Minibinder on a Streptomyces methyltransferase: what each change does at the interface

The target is an S-adenosylmethionine-dependent methyltransferase from Streptomyces, and the sequence used here may be only one domain of it. The binder is a 64-residue minibinder with two short strands followed by two helices. Every structure and every binding outcome below comes from computation; nothing has been measured.

Target sequence: MLLEPPETHEGQDVFDDEFIQVPVIARVVGGHKGRRDDYKGDVESIIRVAPSIPVSALQGIEAFSHVEVTWHFSLGSDADIELEPRSPRDNPDWPATGGLAHRNHRRPARIATSFPRLLRVEGRDLHVVDLDADDGTPVIDLAPVFGEMLPRGPMHQPEWPTDMLRNYWKSAKDRPHP
Starting binder: GNLIFYSMDKQKEVEIPGDTEEERLENYLRYWRRQAKKAGTKFTEGKERRVIRAFRMKEAKRRQ

Modelled complex:
Amino acid sequence: MLLEPPETHEGQDVFDDEFIQVPVIARVVGGHKGRRDDYKGDVESIIRVAPSIPVSALQGIEAFSHVEVTWHFSLGSDADIELEPRSPRDNPDWPATGGLAHRNHRRPARIATSFPRLLRVEGRDLHVVDLDADDGTPVIDLAPVFGEMLPRGPMHQPEWPTDMLRNYWKSAKDRPHP
Amino acid sequence: GNLIFYSMDKQKEVEIPGDTEEERLENYLRYWRRQAKKAGTKFTEGKERRVIRAFRMKEAKRRQ
């Protein structure tokens, strides 16, 4: 009986050959001004929705305490994408980890997701705290956080993200000098 | 003119050296091969394709 190996590379071809186009629906105004790894907490910024989106698209969002924000790492390029195992923050004390298991700018689509607290809505401006995207960052999606859409069931993770992120949400005002 | 790429260490754009598109591509690939060596990662065929794709995007913007 002759066995043919399965086709194993079609997904690789899709990644290199098929792209979708998504709109920039908002931009981040204020907040962080550069590449920093830690002390991101308690920083206020604005999500300014594009003028082509009607203000009525935001109706009702102010009733939610948090918003889910999908944003694009605007600095860098597709050359930064790293799918092969790499140590988090290039720290050799942490295990080399595949690109899809990192939450950084080297991911295939170069997007991140944040869940800042919504302070208030003024026209097209959502005032938030703890959005860890820099000033000028393009936002491709914005949604209220529903409790039912959070991860269901018990969660666990390895030690390295807990170790790496121990100072991540500490207040920016408490950051040590360089 | 040169093509812009970001310096991650200095958080600013730097031009890709080279008088021709071919020279700029060669220098861009050399730079990213060095970055992979520093990071201890393999410079795979897929990585090379993504670097070339990024170069082509930068060249298209330069021509605008």
């Amino acid at each position: 009986m002759l066995l043919e190996p399965p086709e194993t590379h079609e997904g690789q071809d899709v990644f290199d050959d098929e792209f979708i186009q998504v709109p920039v629906i908002a931009r981040v105004v204020g907040g962080h001004k550069g590449r920093r790894d830690d002390y991101k907490g308690d920083v206020e910024s604005i999500i300014r929705v594009a003028p082509s989106i009607p203000v009525s698209a935001l109706q009702g969002i102010e009733a939610f305490s948090h918003v889910e924000v999908t944003w694009h790492f605007s600095l860098g390029s597709d050359a930064d994408i790293e799918l092969e195992p790499r140590s988090p923050r290039d720290n050799p004390d942490w295990p080399a980890t595949g690109g899809l298991a990192h939450r950084n700018h080297r991911r295939p689509a170069r997007i991140a997701t944040s869940f800042p607290r919504l302070l208030r809505v003024e026209g097209r401006d959502l005032h938030v705290v703890d959005l860890d995207a820099d000033d000028g960052t393009p936002v491709i999606d914005l949604a209220p956080v529903f409790g039912e859409m959070l991860p269901r069931g018990p969660m666990h993770q390895p030690e390295w993200p807990t170790d790496m992120l121990r100072n991540y949400w500490k207040s920016a005002k408490d950051r040590p000098h360089p | 003119g040169n093509l812009i790429f970001y310096s991650m260490d200095k958080q600013k754009e730097v031009e890709i050296p080279g008088d021709t598109e071919e020279e700029r591509l060669e220098n861009y690939l050399r730079y990213w091969r060095r970055q992979a060596k520093k990071a201890g990662t393999k410079f795979t065929e897929g990585k090379e394709r993504r670097v070339i794709r990024a170069f082509r995007m930068k060249e298209a913007k330069r021509r605008q």

The site is a short target helix, D78 to D80, with loops around it. It mixes three kinds of surface. Acidic residues include D16, D17, D78, D80, E82 and E84. Basic ones include R35, R86 and R106. Between them lie nonpolar patches: F15, F19, L75, A79, I81 and L83.

In the starting design, binder helix 2 does much of the work. K47 hydrogen-bonds to the target backbone at A79 and I81, R53 forms salt bridges with D16 and D78, and V51 and A54 sit against A79. Helix 1 adds Y28 and W32 near A79, while the loop residue T41 hydrogen-bonds to E82. "The parent" below means the best design so far, and each mutant is compared with it.

1. The first mutant is K42H + R50F + R53F + A54L, one loop change and three on helix 2. It scores far below the parent, which stays. In the parent, R50 lies against F15, I81 and L83, R53 pairs with D16 and D78, and A54 touches D78 and A79. The mutant gets no dependable modelled placement, so its new contacts can't be read. One likely factor is that phenylalanine at 53 can't replace a positive charge facing aspartates, but four changes together leave the blame shared.

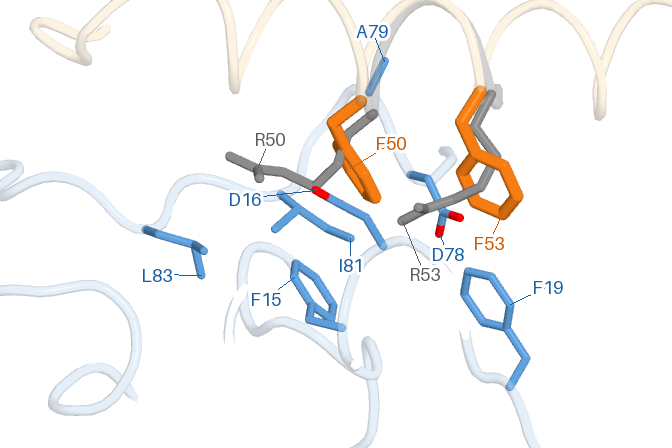
R50F and R53F laid onto the earlier design's pose, with the old side chains gray, the new ones orange and target residues F15, D16, F19, D78, A79, I81 and L83 blue. In every panel, a dashed line is a polar contact in that particular model; the text counts only contacts that most of the models share.

2. Next comes K12R + K42P, on strand 2 and in the loop before helix 2. The calculation favors it, and it becomes the new parent. K42 has only a marginal contact with E84, whereas P42 rests firmly against it. Residue 12 has no steady target contact as lysine or arginine. The pose also shifts, bringing Y6 against R35. Proline's stiffness may help hold the loop in place, though the pair was not separated.

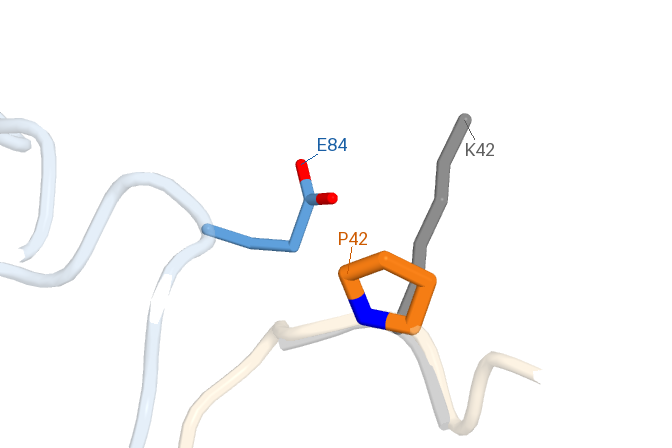
K42P beside target residue E84.

3. K47F is a single change on helix 2. The mutant is expected to be a much weaker binder, so the parent is kept. K47 hydrogen-bonds to the target backbone at A79 and I81. With F47 the model finds no trustworthy arrangement of the two chains. The probable reason is simple: a phenylalanine side chain can't form hydrogen bonds of that kind.

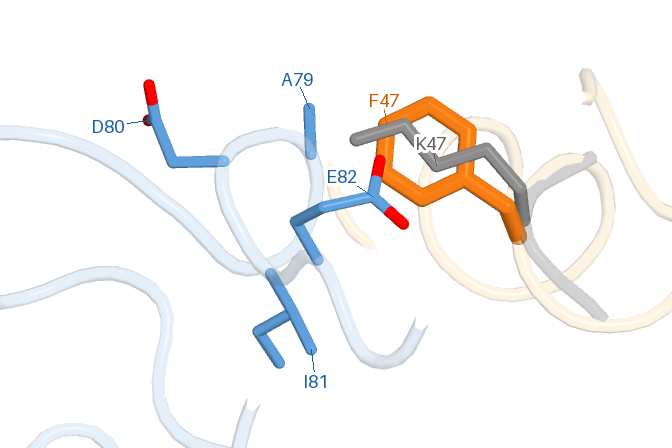
K47F laid onto the earlier design's pose, with target residues A79, D80, I81 and E82.

4. K47M tests a flexible, unbranched side chain at the same position. It too is strongly disfavored by the calculation, and the parent is unchanged. The same hydrogen bonds to A79 and I81 are at stake, and again no reliable pose emerges. Methionine is closer to lysine in shape than phenylalanine is, but it has no charge and no N–H to offer, which probably matters more here than shape.

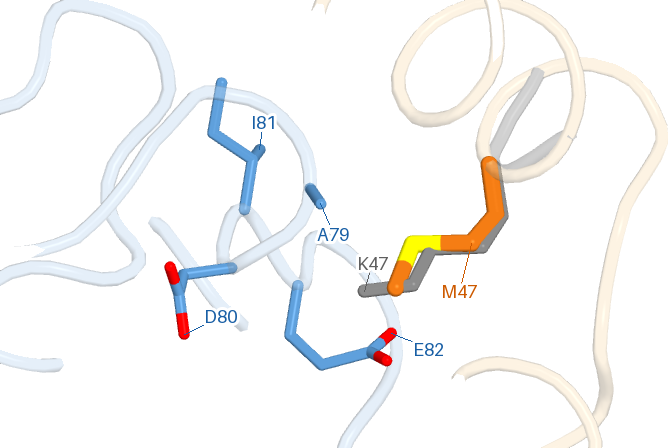
K47M laid onto the earlier design's pose, with target residues A79, D80, I81 and E82.

5. V51F enlarges a nonpolar side chain in the middle of helix 2. This mutant lands far below the parent, which carries on. V51 sits against A79, a small residue on the target's short helix. The phenylalanine version has no well-defined modelled interface. Both side chains are nonpolar, so size is the likelier problem: a large ring may not fit where valine does.

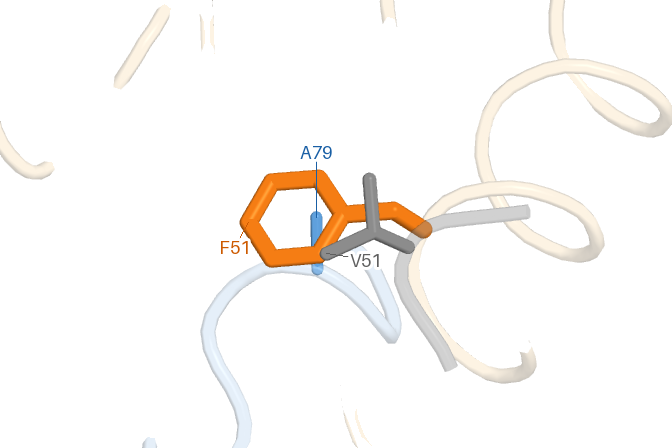
V51F beside target residue A79.

6. E45P is a change near the start of helix 2. It scores above the parent and replaces it. Neither E45 nor P45 has a steady target contact, so the gain isn't explained by anything the residue touches. What moves is elsewhere: Y6 leaves R35 for L75, and M8 picks up L75 and G76. Proline restricts the backbone, so an indirect effect on the binder's shape is possible, but that is a guess.

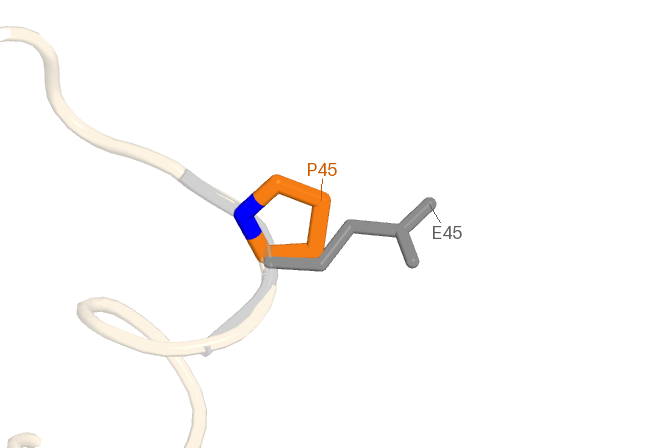
E45P, with no target residue close enough to be drawn.

7. K47S + R50Y alters two helix 2 positions. The calculation disfavors the mutant by a wide margin, and the parent remains. S47 has no steady contact where K47 held the backbone of A79 and I81. Y50 keeps D78, I81 and L83 but loses F15. Contacts also vanish further away, from M8 and W32 to D80 and from A39 to R86. Serine is probably too short to do lysine's job, although R50Y may contribute.

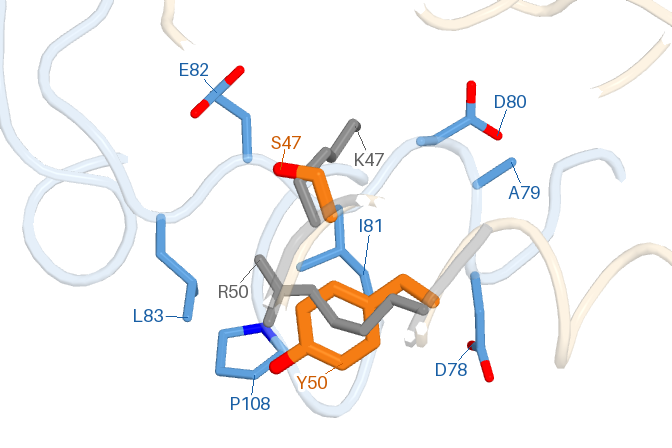
R50Y and K47S, with target residues D78, A79, D80, I81, E82, L83 and P108.

8. W32F + A54Y changes one aromatic on helix 1 and one small residue on helix 2. It is expected to bind much more weakly, and the parent stands. W32 lies against A79 and D80, and A54 against D78 and A79. The mutant yields no dependable pose. Tyrosine is far bulkier than alanine, so crowding at 54 is a reasonable suspicion, but the smaller ring at 32 can't be cleared.

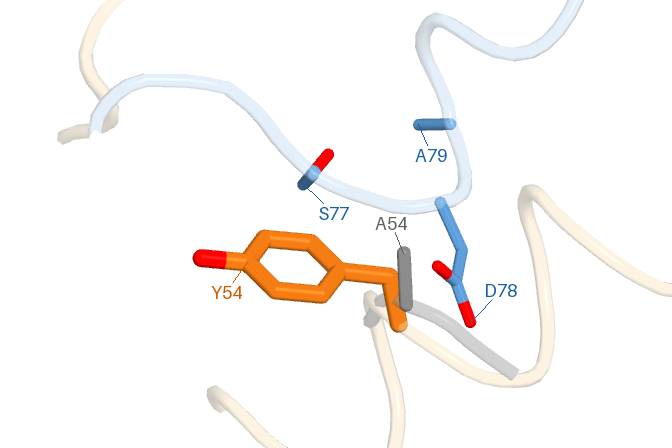
A54Y, with target residues S77, D78 and A79.

9. Y6E + D9S + R50L + A54L spreads four changes over the first strand, the loop after it and helix 2. The result is far below the parent, which is retained. Y6 touches L75, D9 forms a salt bridge with R106 despite sitting near the like-charged D80, R50 spans F15, D78, I81 and L83, and A54 meets D78 and A79. No confident arrangement replaces these. Neutral serine can't keep the R106 salt bridge, which may be part of the cost.

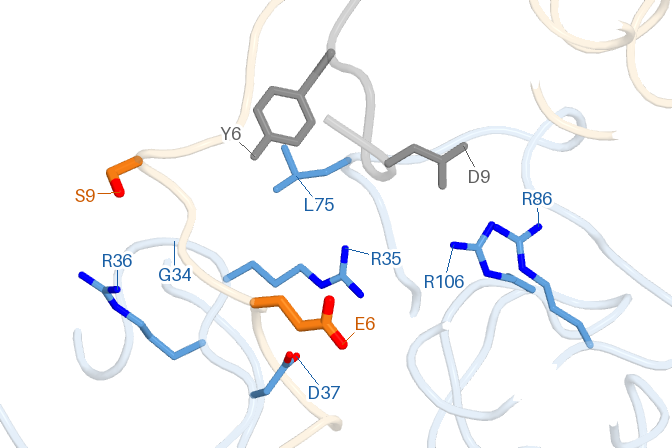
Y6E and D9S laid onto the earlier design's pose, with target residues G34, R35, R36, D37, L75, R86 and R106.

10. R50Y + A54S makes two changes on helix 2. The mutant scores below the parent, plainly but not drastically, and isn't carried forward. S54 still touches D78 and A79, and Y50 still meets D78, I81 and L83, having lost F15. The helix 1 contacts thin out: Y28 lets go of A79, W32 of D80 and A39 of R86. These losses fit the weaker prediction, but they don't show which change causes them.

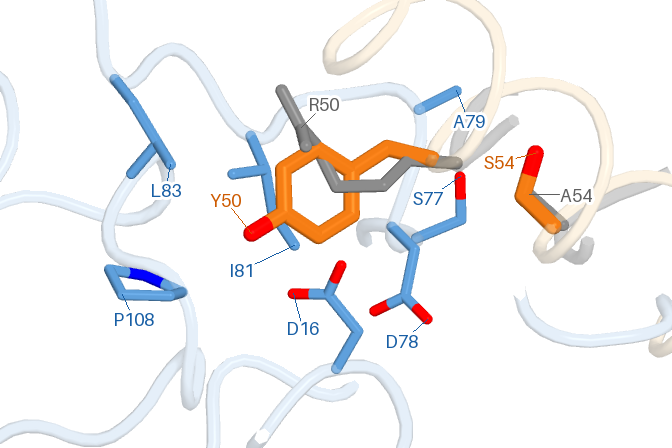
R50Y and A54S, with target residues D16, S77, D78, A79, I81, L83 and P108.

11. K10E + Q11K + M57A + K58L alters two residues around strand 2 and two late in helix 2. The calculation favors this mutant, which becomes the parent. Q11 only grazes R35, while K11 forms a salt bridge with D37, as opposite charges can. Positions 10 and 57 have no steady target contact before or after, K58 gives up a faint touch on S77, and W32 loses D80. The salt bridge is the visible gain, but the credit belongs to the set.

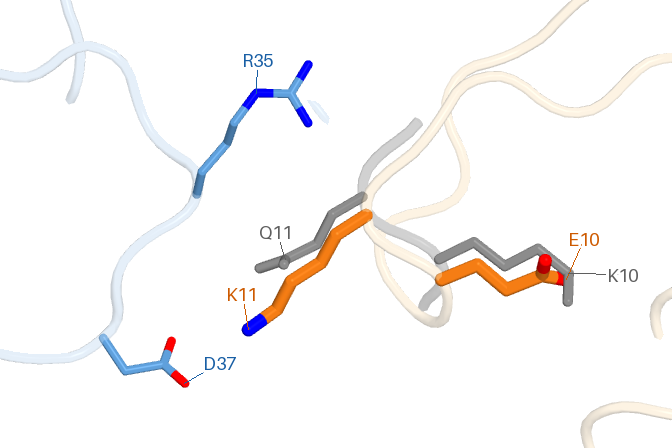
Q11K and K10E, with target residues R35 and D37.

12. Y6V + P42A + K47G + R53V trims four side chains. This one is heavily disfavored, leaving the parent in place. In the current parent, Y6 hydrogen-bonds to R35; V6 has only a slight contact with L75. A42 loses E84, G47 loses the A79 and I81 backbone, and V53 drops both F19 and the D78 salt bridge. Glycine has no side chain to reach with, a likely contributor among several.

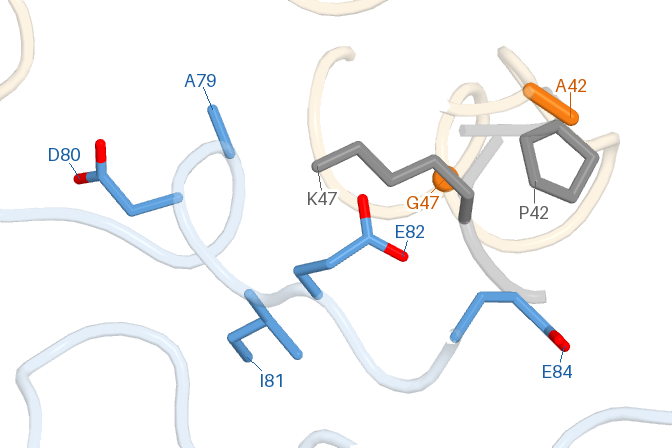
K47G and P42A, with target residues A79, D80, I81, E82 and E84.

13. M8Y + T44N changes two loop residues. The mutant scores about level with the parent, so the parent is kept. Y8 covers the same L75, G76 and H105 that M8 did, and N44 has the same faint contact with E84 as T44. D9 gains a salt bridge with R86, without visible benefit to the score. Tyrosine and methionine can both offer nonpolar surface, which may be why the swap is tolerated.

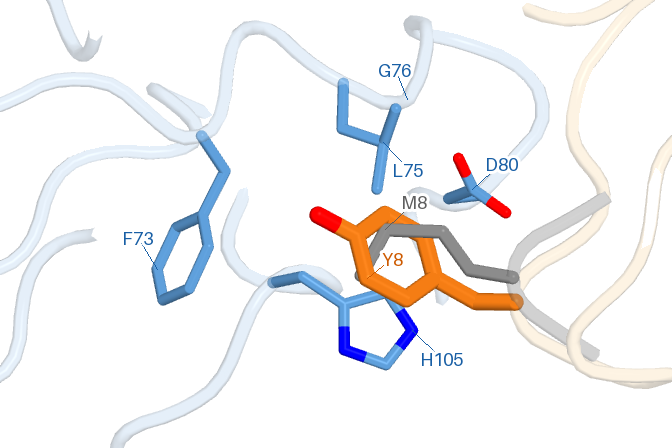
M8Y, with target residues F73, L75, G76, D80 and H105.

14. D9S + R50I pairs a loop change with one on helix 2. It falls far below the parent, which doesn't change. S9 keeps a hydrogen bond to R106 but not the salt bridge. I50 reaches V14, D78 and I81 and loses L83. R49 gains contacts with G11 and Q12 of the target, while K11 loses its salt bridge with D37. Losing the charge at 9 may hurt, but the new contacts plainly don't compensate.

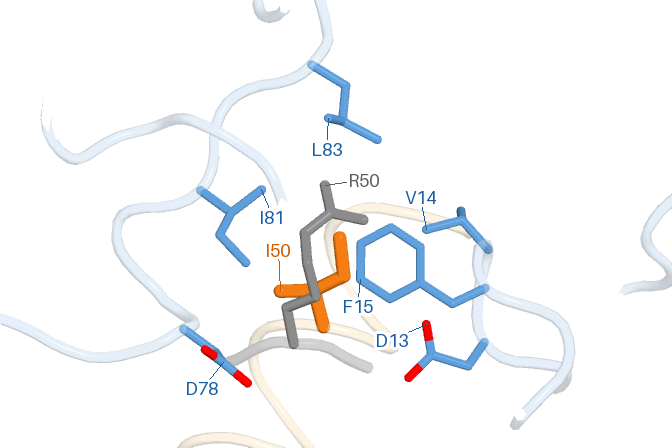
R50I, with target residues D13, V14, F15, D78, I81 and L83.

15. Y6F + R50N again pairs strand 1 with helix 2. The calculation sees almost no difference, and the parent continues. F6 can't make the side-chain hydrogen bond to R35 and only lightly meets L75; N50 keeps D78 but loses I81 and L83. Contacts are lost on both sides without a predicted penalty, so they may matter less than they appear to. The contacts alone don't explain why.

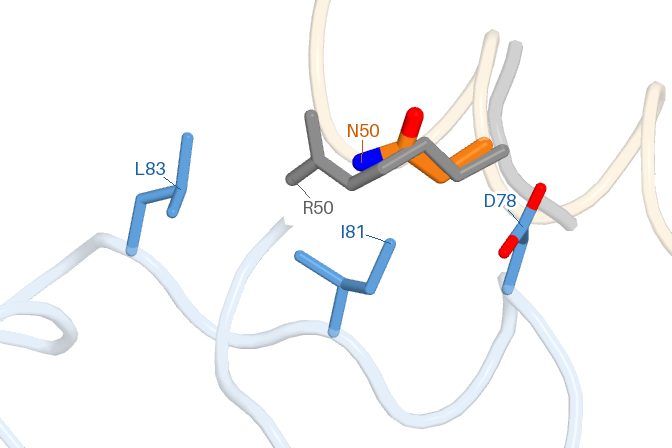
R50N, with target residues D78, I81 and L83.

16. R53L is a single change on helix 2. It is expected to be a weaker binder, by a clear margin, and the parent holds. R53 lies along F19 and forms a salt bridge with D78. L53 has no steady target contact, and neighboring A54 loses D78 as well. Leucine is nonpolar and uncharged, so it can't answer the aspartate, which is the probable reason.

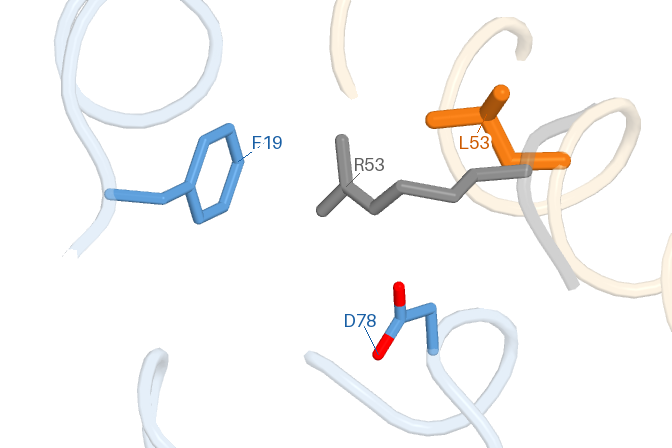
R53L, with target residues F19 and D78.

17. Y6E + W32R + A39R + R49K places charged side chains at four positions. The mutant scores far below the parent, which remains. The parent has Y6 on R35, W32 on A79, A39 on R86 and a salt bridge from R49 to D17. The mutant has no pose worth interpreting. An arginine at 39 would bring positive charge toward R86, a plausible source of repulsion, but no single change can be blamed.

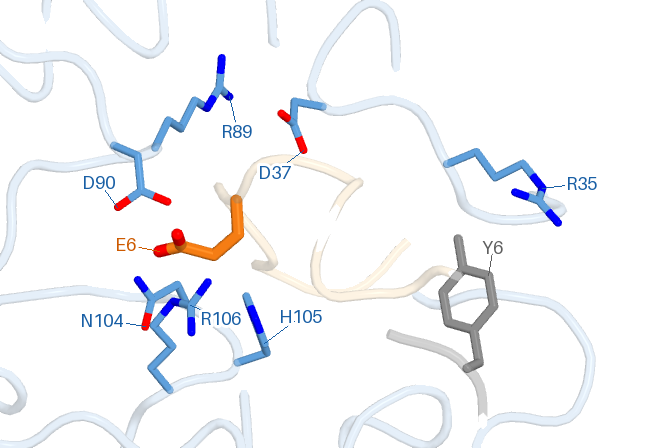
Y6E laid onto the earlier design's pose, with target residues R35, D37, R89, D90, N104, H105 and R106.

18. K11Q is a single change on strand 2. It comes out about even with the parent, which is left as it is. The salt bridge from K11 to D37 disappears, and Q11 only brushes R35. Glutamine has no charge to pair with the aspartate, yet the prediction hardly responds. That suggests this salt bridge adds little on its own, and that the gain seen with Q11K and its three companions isn't explained by it alone.

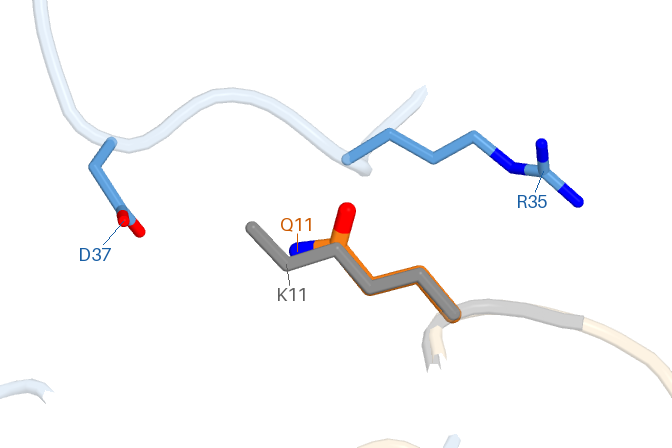
K11Q, with target residues R35 and D37.

The best design is therefore the parent formed by K10E + Q11K + M57A + K58L on top of K12R, K42P and E45P. It is predicted to be a far stronger binder than the starting design, with a confident modelled interface.

Final binder: GNLIFYSMDEKREVEIPGDTEEERLENYLRYWRRQAKKAGTPFTPGKERRVIRAFRALEAKRRQ

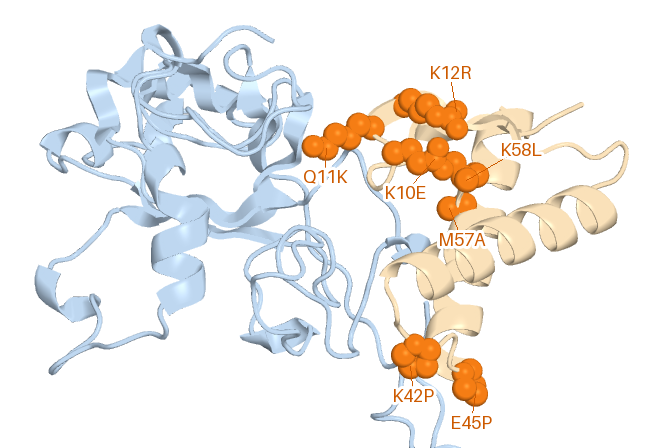
The whole final complex, target pale blue and binder pale orange, with the side chains that differ from the start as orange spheres.

What does this target want from a binder? The clearest demand is at 47, where the predictions favor a lysine that hydrogen-bonds to the backbone of A79 and I81. Phenylalanine and methionine each fail there alone, and serine and glycine appear only in losing sets. At 53 they favor arginine, facing D78 and F19; leucine alone costs plainly. At 51, next to A79, they favor valine over phenylalanine.

Other preferences are less certain because changes came together. Small residues look safest at 54, since leucine and tyrosine occur only in heavily losing mutants and serine in a milder loss. Keeping D9 opposite R106 and W32 against A79 is prudent, though neither was tested alone. Proline at 42, against E84, belongs to a favored pair, and proline at 45 helps by itself without touching the target.

Some positions have room. Position 8 accepts methionine or tyrosine, and 11 accepts lysine or glutamine. Phenylalanine at 6 and asparagine at 50 are tolerated together, whereas larger nonpolar or aromatic residues at 50 have appeared only in losing combinations. Overall, the predictions favor keeping the positive charges that face the acidic residues and the small side chains beside A79, and they warn against swapping either for nonpolar bulk. A new contact is not, by itself, a reason to expect better binding.